Designing a minibinder against a DUF2203 domain-containing protein

A phenylalanine on a helix, next to an aspartate, marked the binding site on this DUF2203 domain-containing protein from an Acidobacteriota bacterium. The site also spanned neighbouring strands and loops. All structures and outcomes here were computed, and none was measured.

Target sequence: MAICEESQLDPESTKVRTFTLTEAQGLLGKVRALTEEAVKRTDKLSVDMQGLSQTDPAHVSAAKEFDEVIMAWTDKLRAMGLEVKGLWLVDFDNGEGYYCWKYPESTILHYHSYDEGFAGRIKIT

Starting binder, 93 residues: MEFNAESLKFYLKELKKAFERAKKLKEEGKLDAETKEYLKDQIKTANLFIEVAIAKGLVENPEEFENGGLYKNYEEKEKDAKEVIEEAEKLLQ

A model of the two together, with the target as the first chain:
């Protein structure tokens, strides 16, 4: 669930947050760091699962931790007002569509409409 | 987002979109490295979701695995995923 159920302490906190390109680029350092941490851990877990039977307790344990890492990563990004549309895809709502970033891209160079996904993104020129 | 049967359905849809985009570009002679890499990432993601869905099924519904493998909802999604993955891998060859 992308929508946060907030207390009534601040009416502005119930709005869908939108970002300018400058604001999105300004957050990217934090987003990239959080994502890199998740990528490294899940890559390790994927290696751990290789060559194991799917019923092996070690495989089950690694797959469960994989899921937990993804959930934690997703929750952290959603708390920043961002949307997660896939691994490792982060969308910044700009009021008309999304500025789109995929790890390990160095900057935000793409945009897609609300109805399109990553595959339909175009460059910001 | 959680890894479960509904998440697998979502990511299979994203994989299909990536495949159709790559297929169109290949037919036009415009398939580039970025599009191929994205499709490879979507294949990797689909495979991992299948593994995670199986692992969660084993914890949550162990008796279903003893009686013929994956829980019915996961079994159907696994078959769909494998078919899409095979088509996408063939395109990348």
């Amino acid at each position: 669930m992308a929508i946060c159920e907030e207390s009534q302490l601040d009416p502005e906190s119930t709005k869908v947050r939108t970002f300018t390109l400058t604001e999105a680029q300004g957050l990217l350092g934090k987003v990239r760091a959080l994502t890199e941490e998740a990528v490294k851990r899940t890559d390790k877990l994927s290696v751990d699962m290789q060559g194991l039977s799917q019923t092996d307790p070690a495989h089950v344990s690694a797959a469960k931790e994989f899921d937990e890492v993804i959930m934690a990563w997703t929750d952290k990004l959603r708390a920043m007002g961002l949307e997660v549309k896939g691994l490792w895809l982060v969308d910044f709502d700009n009021g008309e569509g999304y500025y789109c970033w995929k790890y390990p891209e160095s900057t935000i160079l793409h945009y897609h409409s609300y109805d399109e996904g990553f595959a339909g993104r175009i460059k910001i020129t | 987002m959680e890894f479960n049967a509904e998440s697998l359905k979502f990511y299979l849809k994203e994989l299909k979109k990536a495949f159709e985009r790559a297929k169109k570009l290949k037919e036009e002679g415009k398939l580039d490295a970025e599009t191929k890499e994205y499709l490879k990432d979507q294949i990797k993601t689909a495979n991992l979701f299948i593994e995670v869905a199986i692992a969660k099924g084993l914890v949550e519904n162990p008796e279903e695995f003893e009686n013929g493998g994956l829980y019915k909802n996961y079994e159907e999604k696994e078959k769909d995923a494998k078919e899409v993955i095979e088509e996408a891998e063939k395109l990348l060859q």

The first trial applied F3I/V59D to the starting binder. Its loop residue F3 lay against target F66, D67 and I70, while V59, on the second helix, only grazed target V60. Computed binding rose sharply, and this became the working design. I3 lost I70 but kept the other contacts, and D59 formed a salt bridge with target K64. That charge pairing plausibly helped, though neither edit was tested alone.

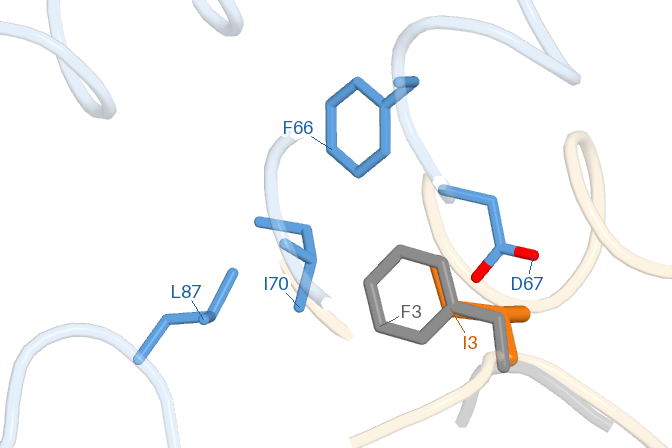
F3I with target F66, D67, I70 and L87, showing the old side chain in gray, the new one in orange and target residues in blue. Only one of the repeated predictions is pictured each time, with dashes for its possible hydrogen bonds; the text counts only contacts that most of the models share.

Trial 2, A53V/I54F/L58Y, changed three second-helix residues that had no steady target contact. The variant outperformed the working design in silico and replaced it. F54 now rested on target Q54 and Y58 on target T55, while V53 made no lasting contact. The larger aromatic side chains probably bridged the gap to this target loop.

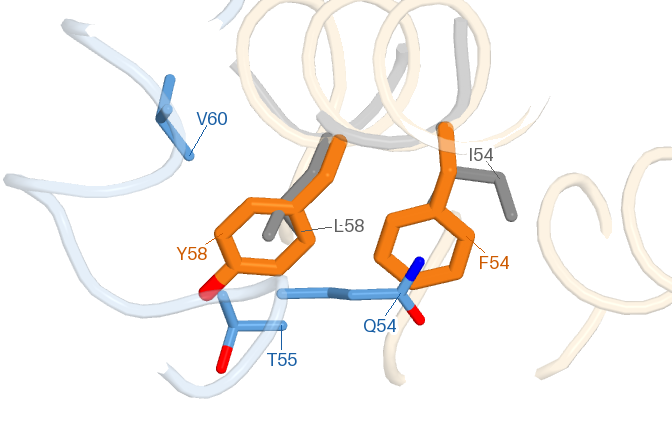
L58Y and I54F with target Q54, T55 and V60.

Trial 3 combined N47D/L48I/E51F on the same helix. N47 had no stable partner, L48 touched target F66, and E51 lay against target M49 and hydrogen-bonded to target H59. Computed binding fell steeply, and the edits were dropped. D47 found no partner and I48 stayed on F66, but F51 exchanged the glutamate's contacts for packing on target Q54. The lost hydrogen bond was one possible cause.

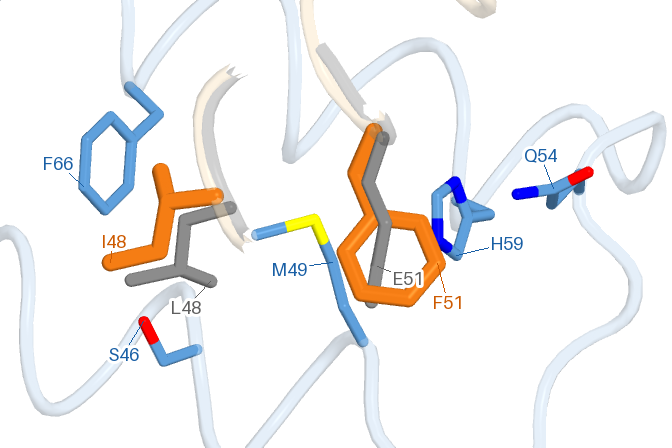
E51F and L48I with target M49, Q54, H59 and F66.

In trial 4, F10K/E51F paired the same glutamate replacement with a change at a first-helix residue lacking steady target contact. This variant underperformed badly in silico and was discarded. K10 did not engage the target, and F51 again lay on target Q54 with no bond to H59. Suspicion fell on the shared edit, E51F.

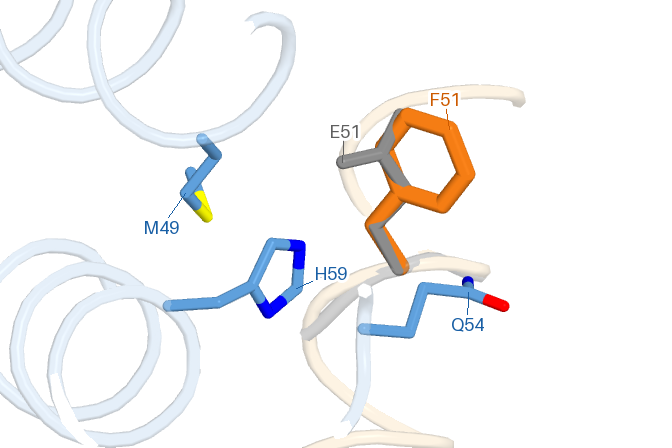
E51F with target M49, Q54 and H59.

Trial 5 tested L48I alone, at the leucine touching target F66. Computed binding was essentially unchanged, so the working design kept L48. Isoleucine reached the same ring, suggesting that either aliphatic shape suited it and that this edit was unlikely to explain trial 3.

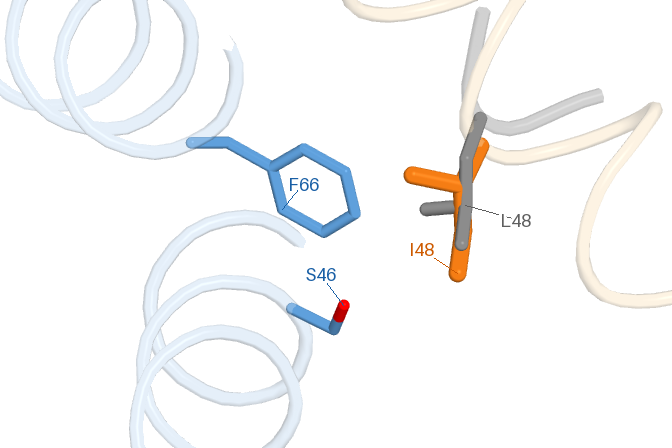
L48I with target S46 and F66.

Trial 6 was M1L/F54M/D59W. The binder's terminal M1 touched target I70 and G86 and made a backbone hydrogen bond to T74; F54 touched target Q54; and D59 met target V60 and paired with K64. Computed binding went far down, and the edits were not kept. L1 added packing on target T74 and L87, M54 stayed on Q54, and W59 spread over V60, A63 and K64. Losing the salt bridge may have outweighed the extra packing, but the three effects could not be separated.

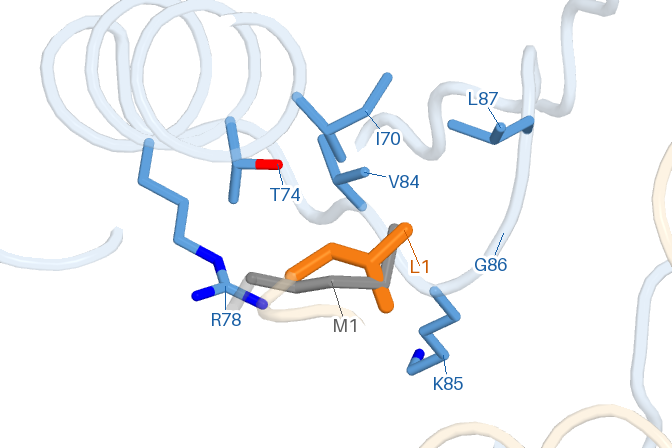
M1L with target I70, T74, G86 and L87.

Trial 7 isolated E51F, replacing the glutamate that contacted target M49 and H59. On its own the edit underperformed by a wide margin in silico and was rejected. F51 packed against target Q54 and H59 but could not supply the hydrogen bond. This pointed to a need for a polar partner there, and could account for trials 3 and 4.

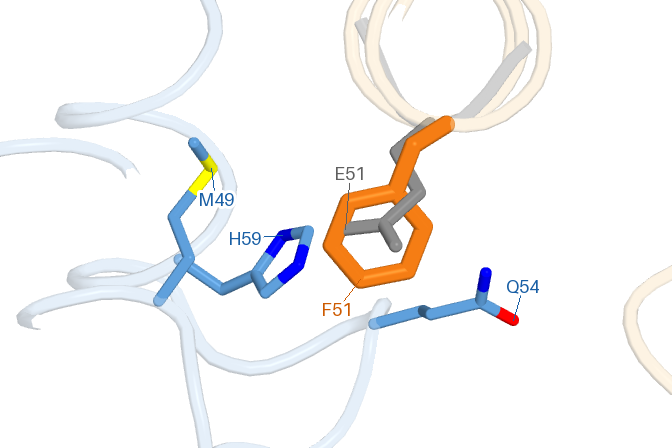
E51F with target M49, Q54 and H59.

Trial 8 made K56H, at a second-helix lysine that formed a salt bridge with target D67. Computed binding went up, and H56 joined the working design. The histidine hydrogen-bonded to D67 and the binder shifted position. Its M1 lost its contacts, while its Y11 reached target L87, its E14 met target K85, and its Q42 hydrogen-bonded to the L87 backbone. The gain may have come from this new seating as much as from the histidine's own bond.

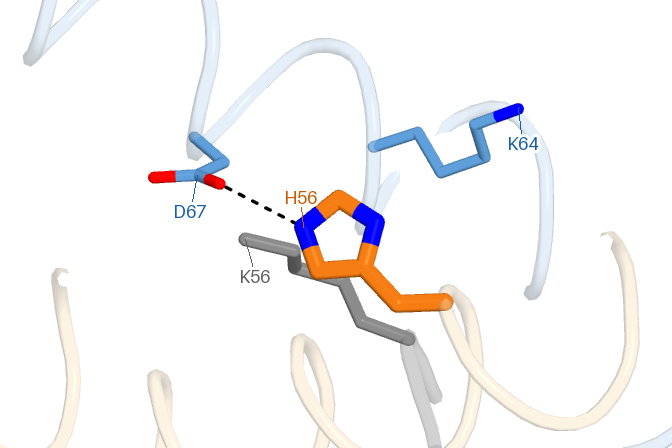
K56H with target K64 and D67.

In trial 9, E34L replaced a second-helix glutamate that touched target F118 and paired with R121, despite lying near the like-charged target E105. A steep drop in computed binding ruled the edit out. L34 held no steady target contact. The salt bridge and packing were apparently worth more than any relief from repulsion.

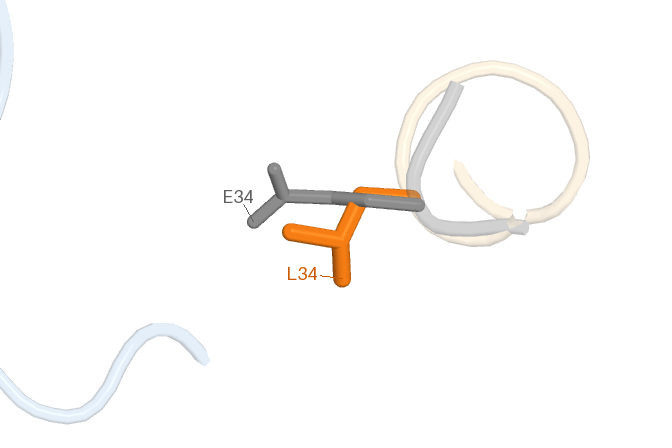
E34L, with the old binder laid onto the new pose and no target residue close enough to be drawn.

Trial 10, F54Y, added a hydroxyl to the binder ring resting on target Q54 and T55. The variant heavily underperformed in silico, and F54 stayed. Y54 touched the same residues, although the distant contact between binder E14 and target K85 disappeared. The local contacts did not explain so large a loss.

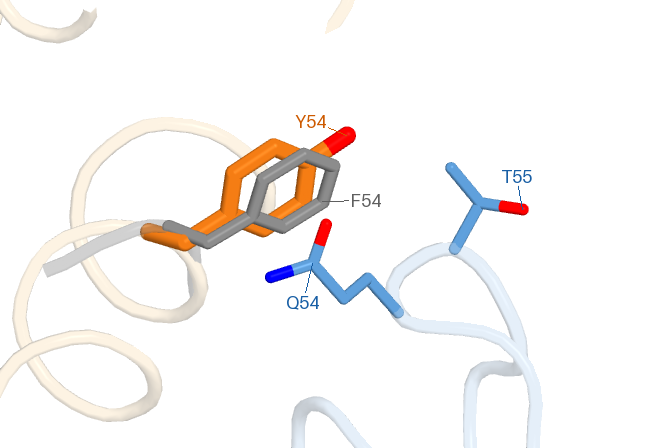
F54Y with target Q54 and T55.

Trial 11 introduced F49Y/D59Y. Binder F49, on the second helix, sat against target F66, D67 and I70, and D59 paired with target K64. Computed binding dropped sharply, so both edits were set aside. Y49 only brushed the target, Y59 kept its packing without the salt bridge, and binder Q42 and H56 lost their hydrogen bonds. A hydroxyl may have fitted poorly in the largely nonpolar patch, though the missing charge could also have been responsible.

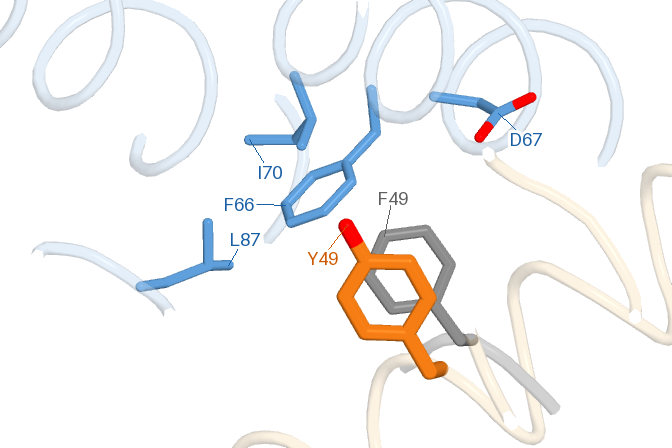
F49Y with target F66, D67, I70 and L87.

Trial 12 tried E51Y. In the working design, E51 now hydrogen-bonded to target Q54 and lay against H59. The variant fell far short in silico and was abandoned. No reliable binding arrangement was predicted, so new contacts could not be read. A hydroxyl on a bulky ring seemed no substitute for the carboxylate.

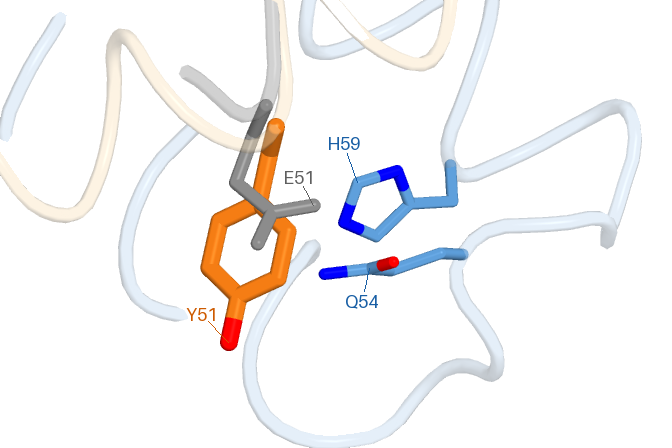
E51Y with target Q54 and H59.

Trial 13, E34D/E51K/Y58D, altered the binder's partners for target R121, for Q54 and H59, and for T55 and V60, respectively. Computed binding went down greatly, and nothing was carried forward. Again the binder could not be placed with confidence. Shortening one acid, reversing another's charge and removing an aromatic ring could each have contributed.

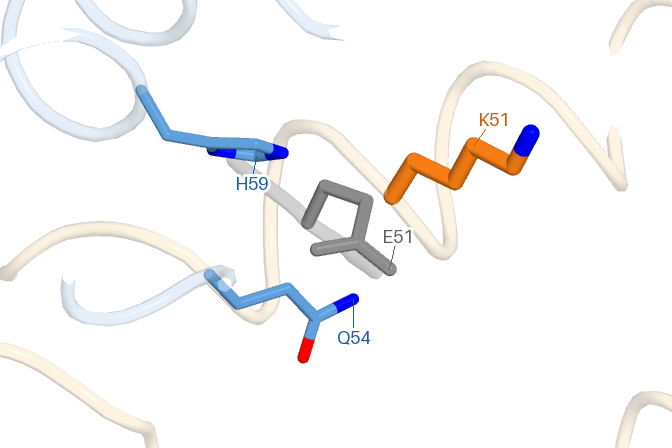
E51K with target Q54 and H59.

Trial 14 was F10V/E51L. Binder F10 skimmed target V84, and E51 held its hydrogen bond to target Q54. The pair underperformed severely in silico and was dropped. V10 had no steady contact, and L51 packed on Q54 and H59 without the bond. This fitted a need for glutamate at position 51, although F10V might have added to the loss.

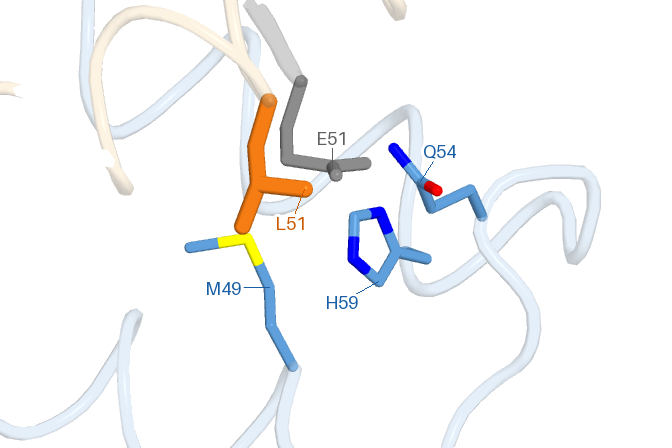
E51L with target M49, Q54 and H59.

In trial 15, Y38T shrank a second-helix residue that lay on target L89 and F118. Computed binding declined steeply, and the working design retained Y38. T38 touched only F118, and the binder shifted, losing the contacts its Y11, E14 and Q42 had gained in trial 8. Threonine was probably too short to span both hydrophobic residues.

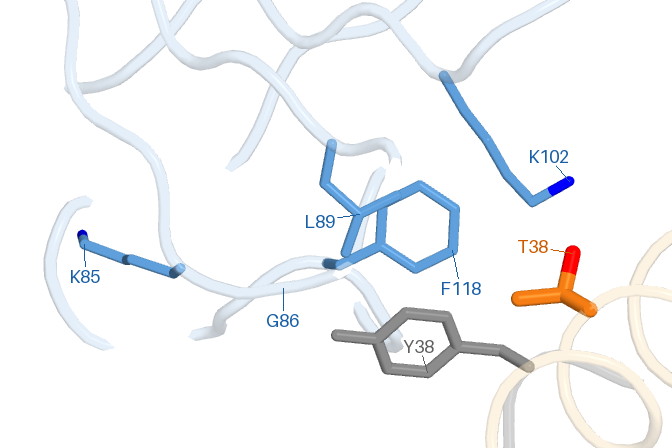
Y38T with target L89, K102 and F118.

Trial 16 enlarged two binder tyrosines with Y11W/Y38W. Y11, on the first helix, touched target I70, G86 and L87, and Y38 covered target L89 and F118. The variant underperformed in silico and was not adopted. W11 lost I70, whereas W38 kept its partners and added target G86, L87 and K102. A wider footprint did not ensure a better fit, and either tryptophan could have been the cause.

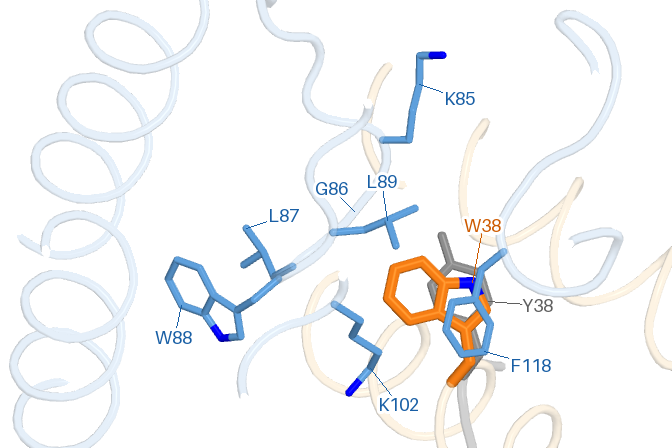
Y38W with target G86, L87, L89, K102 and F118.

Trial 17 combined Y38E/E51L, replacing the binder's ring on target L89 and F118 and its hydrogen-bond partner for target Q54. Computed binding fell a long way, leaving the working design as it was. The binder shifted, with E38 merely grazing target F118 and R121, and L51 only brushing target M49, Q54 and H59. Each position likely received chemistry unsuited to its surroundings.

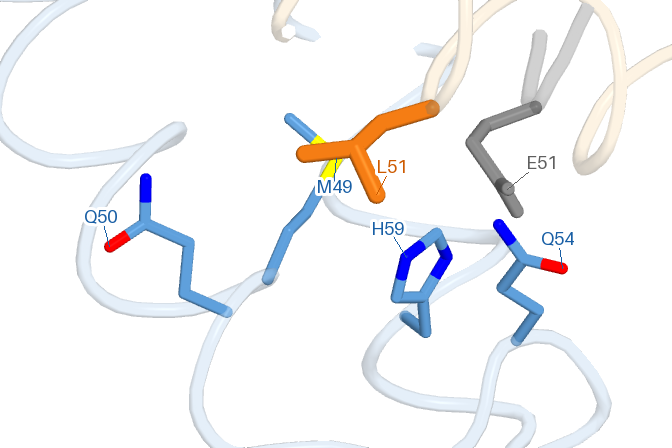
E51L with target M49, Q50, Q54 and H59.

The best design was the one from trial 8, carrying F3I/A53V/I54F/K56H/L58Y/V59D. It far outperformed the starting binder in silico, and its interface was predicted with confidence.

Final sequence: MEINAESLKFYLKELKKAFERAKKLKEEGKLDAETKEYLKDQIKTANLFIEVVFAHGYDENPEEFENGGLYKNYEEKEKDAKEVIEEAEKLLQ

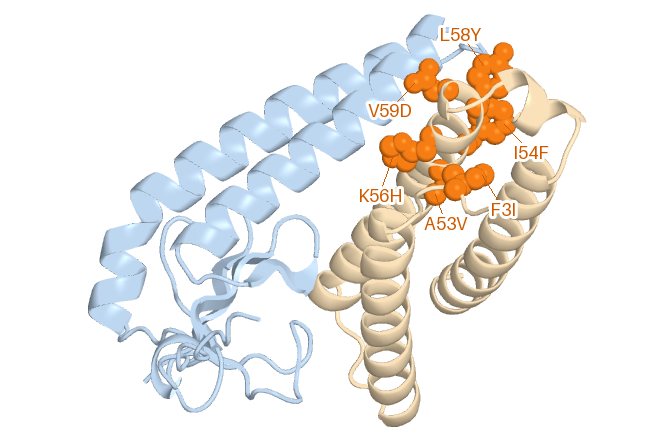
The final complex, with the target in pale blue, the binder in pale orange and side chains that differ from the start as orange spheres.

Against this target, the predictions favored glutamate at binder position 51 beside target Q54 and H59, glutamate at 34 paired with target R121, and tyrosine at 38 across target L89 and F118. Histidine was preferred to lysine at binder position 56, opposite target D67, and phenylalanine to tyrosine at 54, on the target's Q54 and T55 loop. Leucine and isoleucine served about equally at 48, against target F66.

Support for the binder's D59 beside target K64, Y58 on T55 and V60, F49 on F66 and I70, and Y11 on L87 came only from combined edits. The predictions argued against trading the interface glutamates for hydrophobic side chains, shrinking Y38, or assuming that a bigger ring with more contacts would improve binding.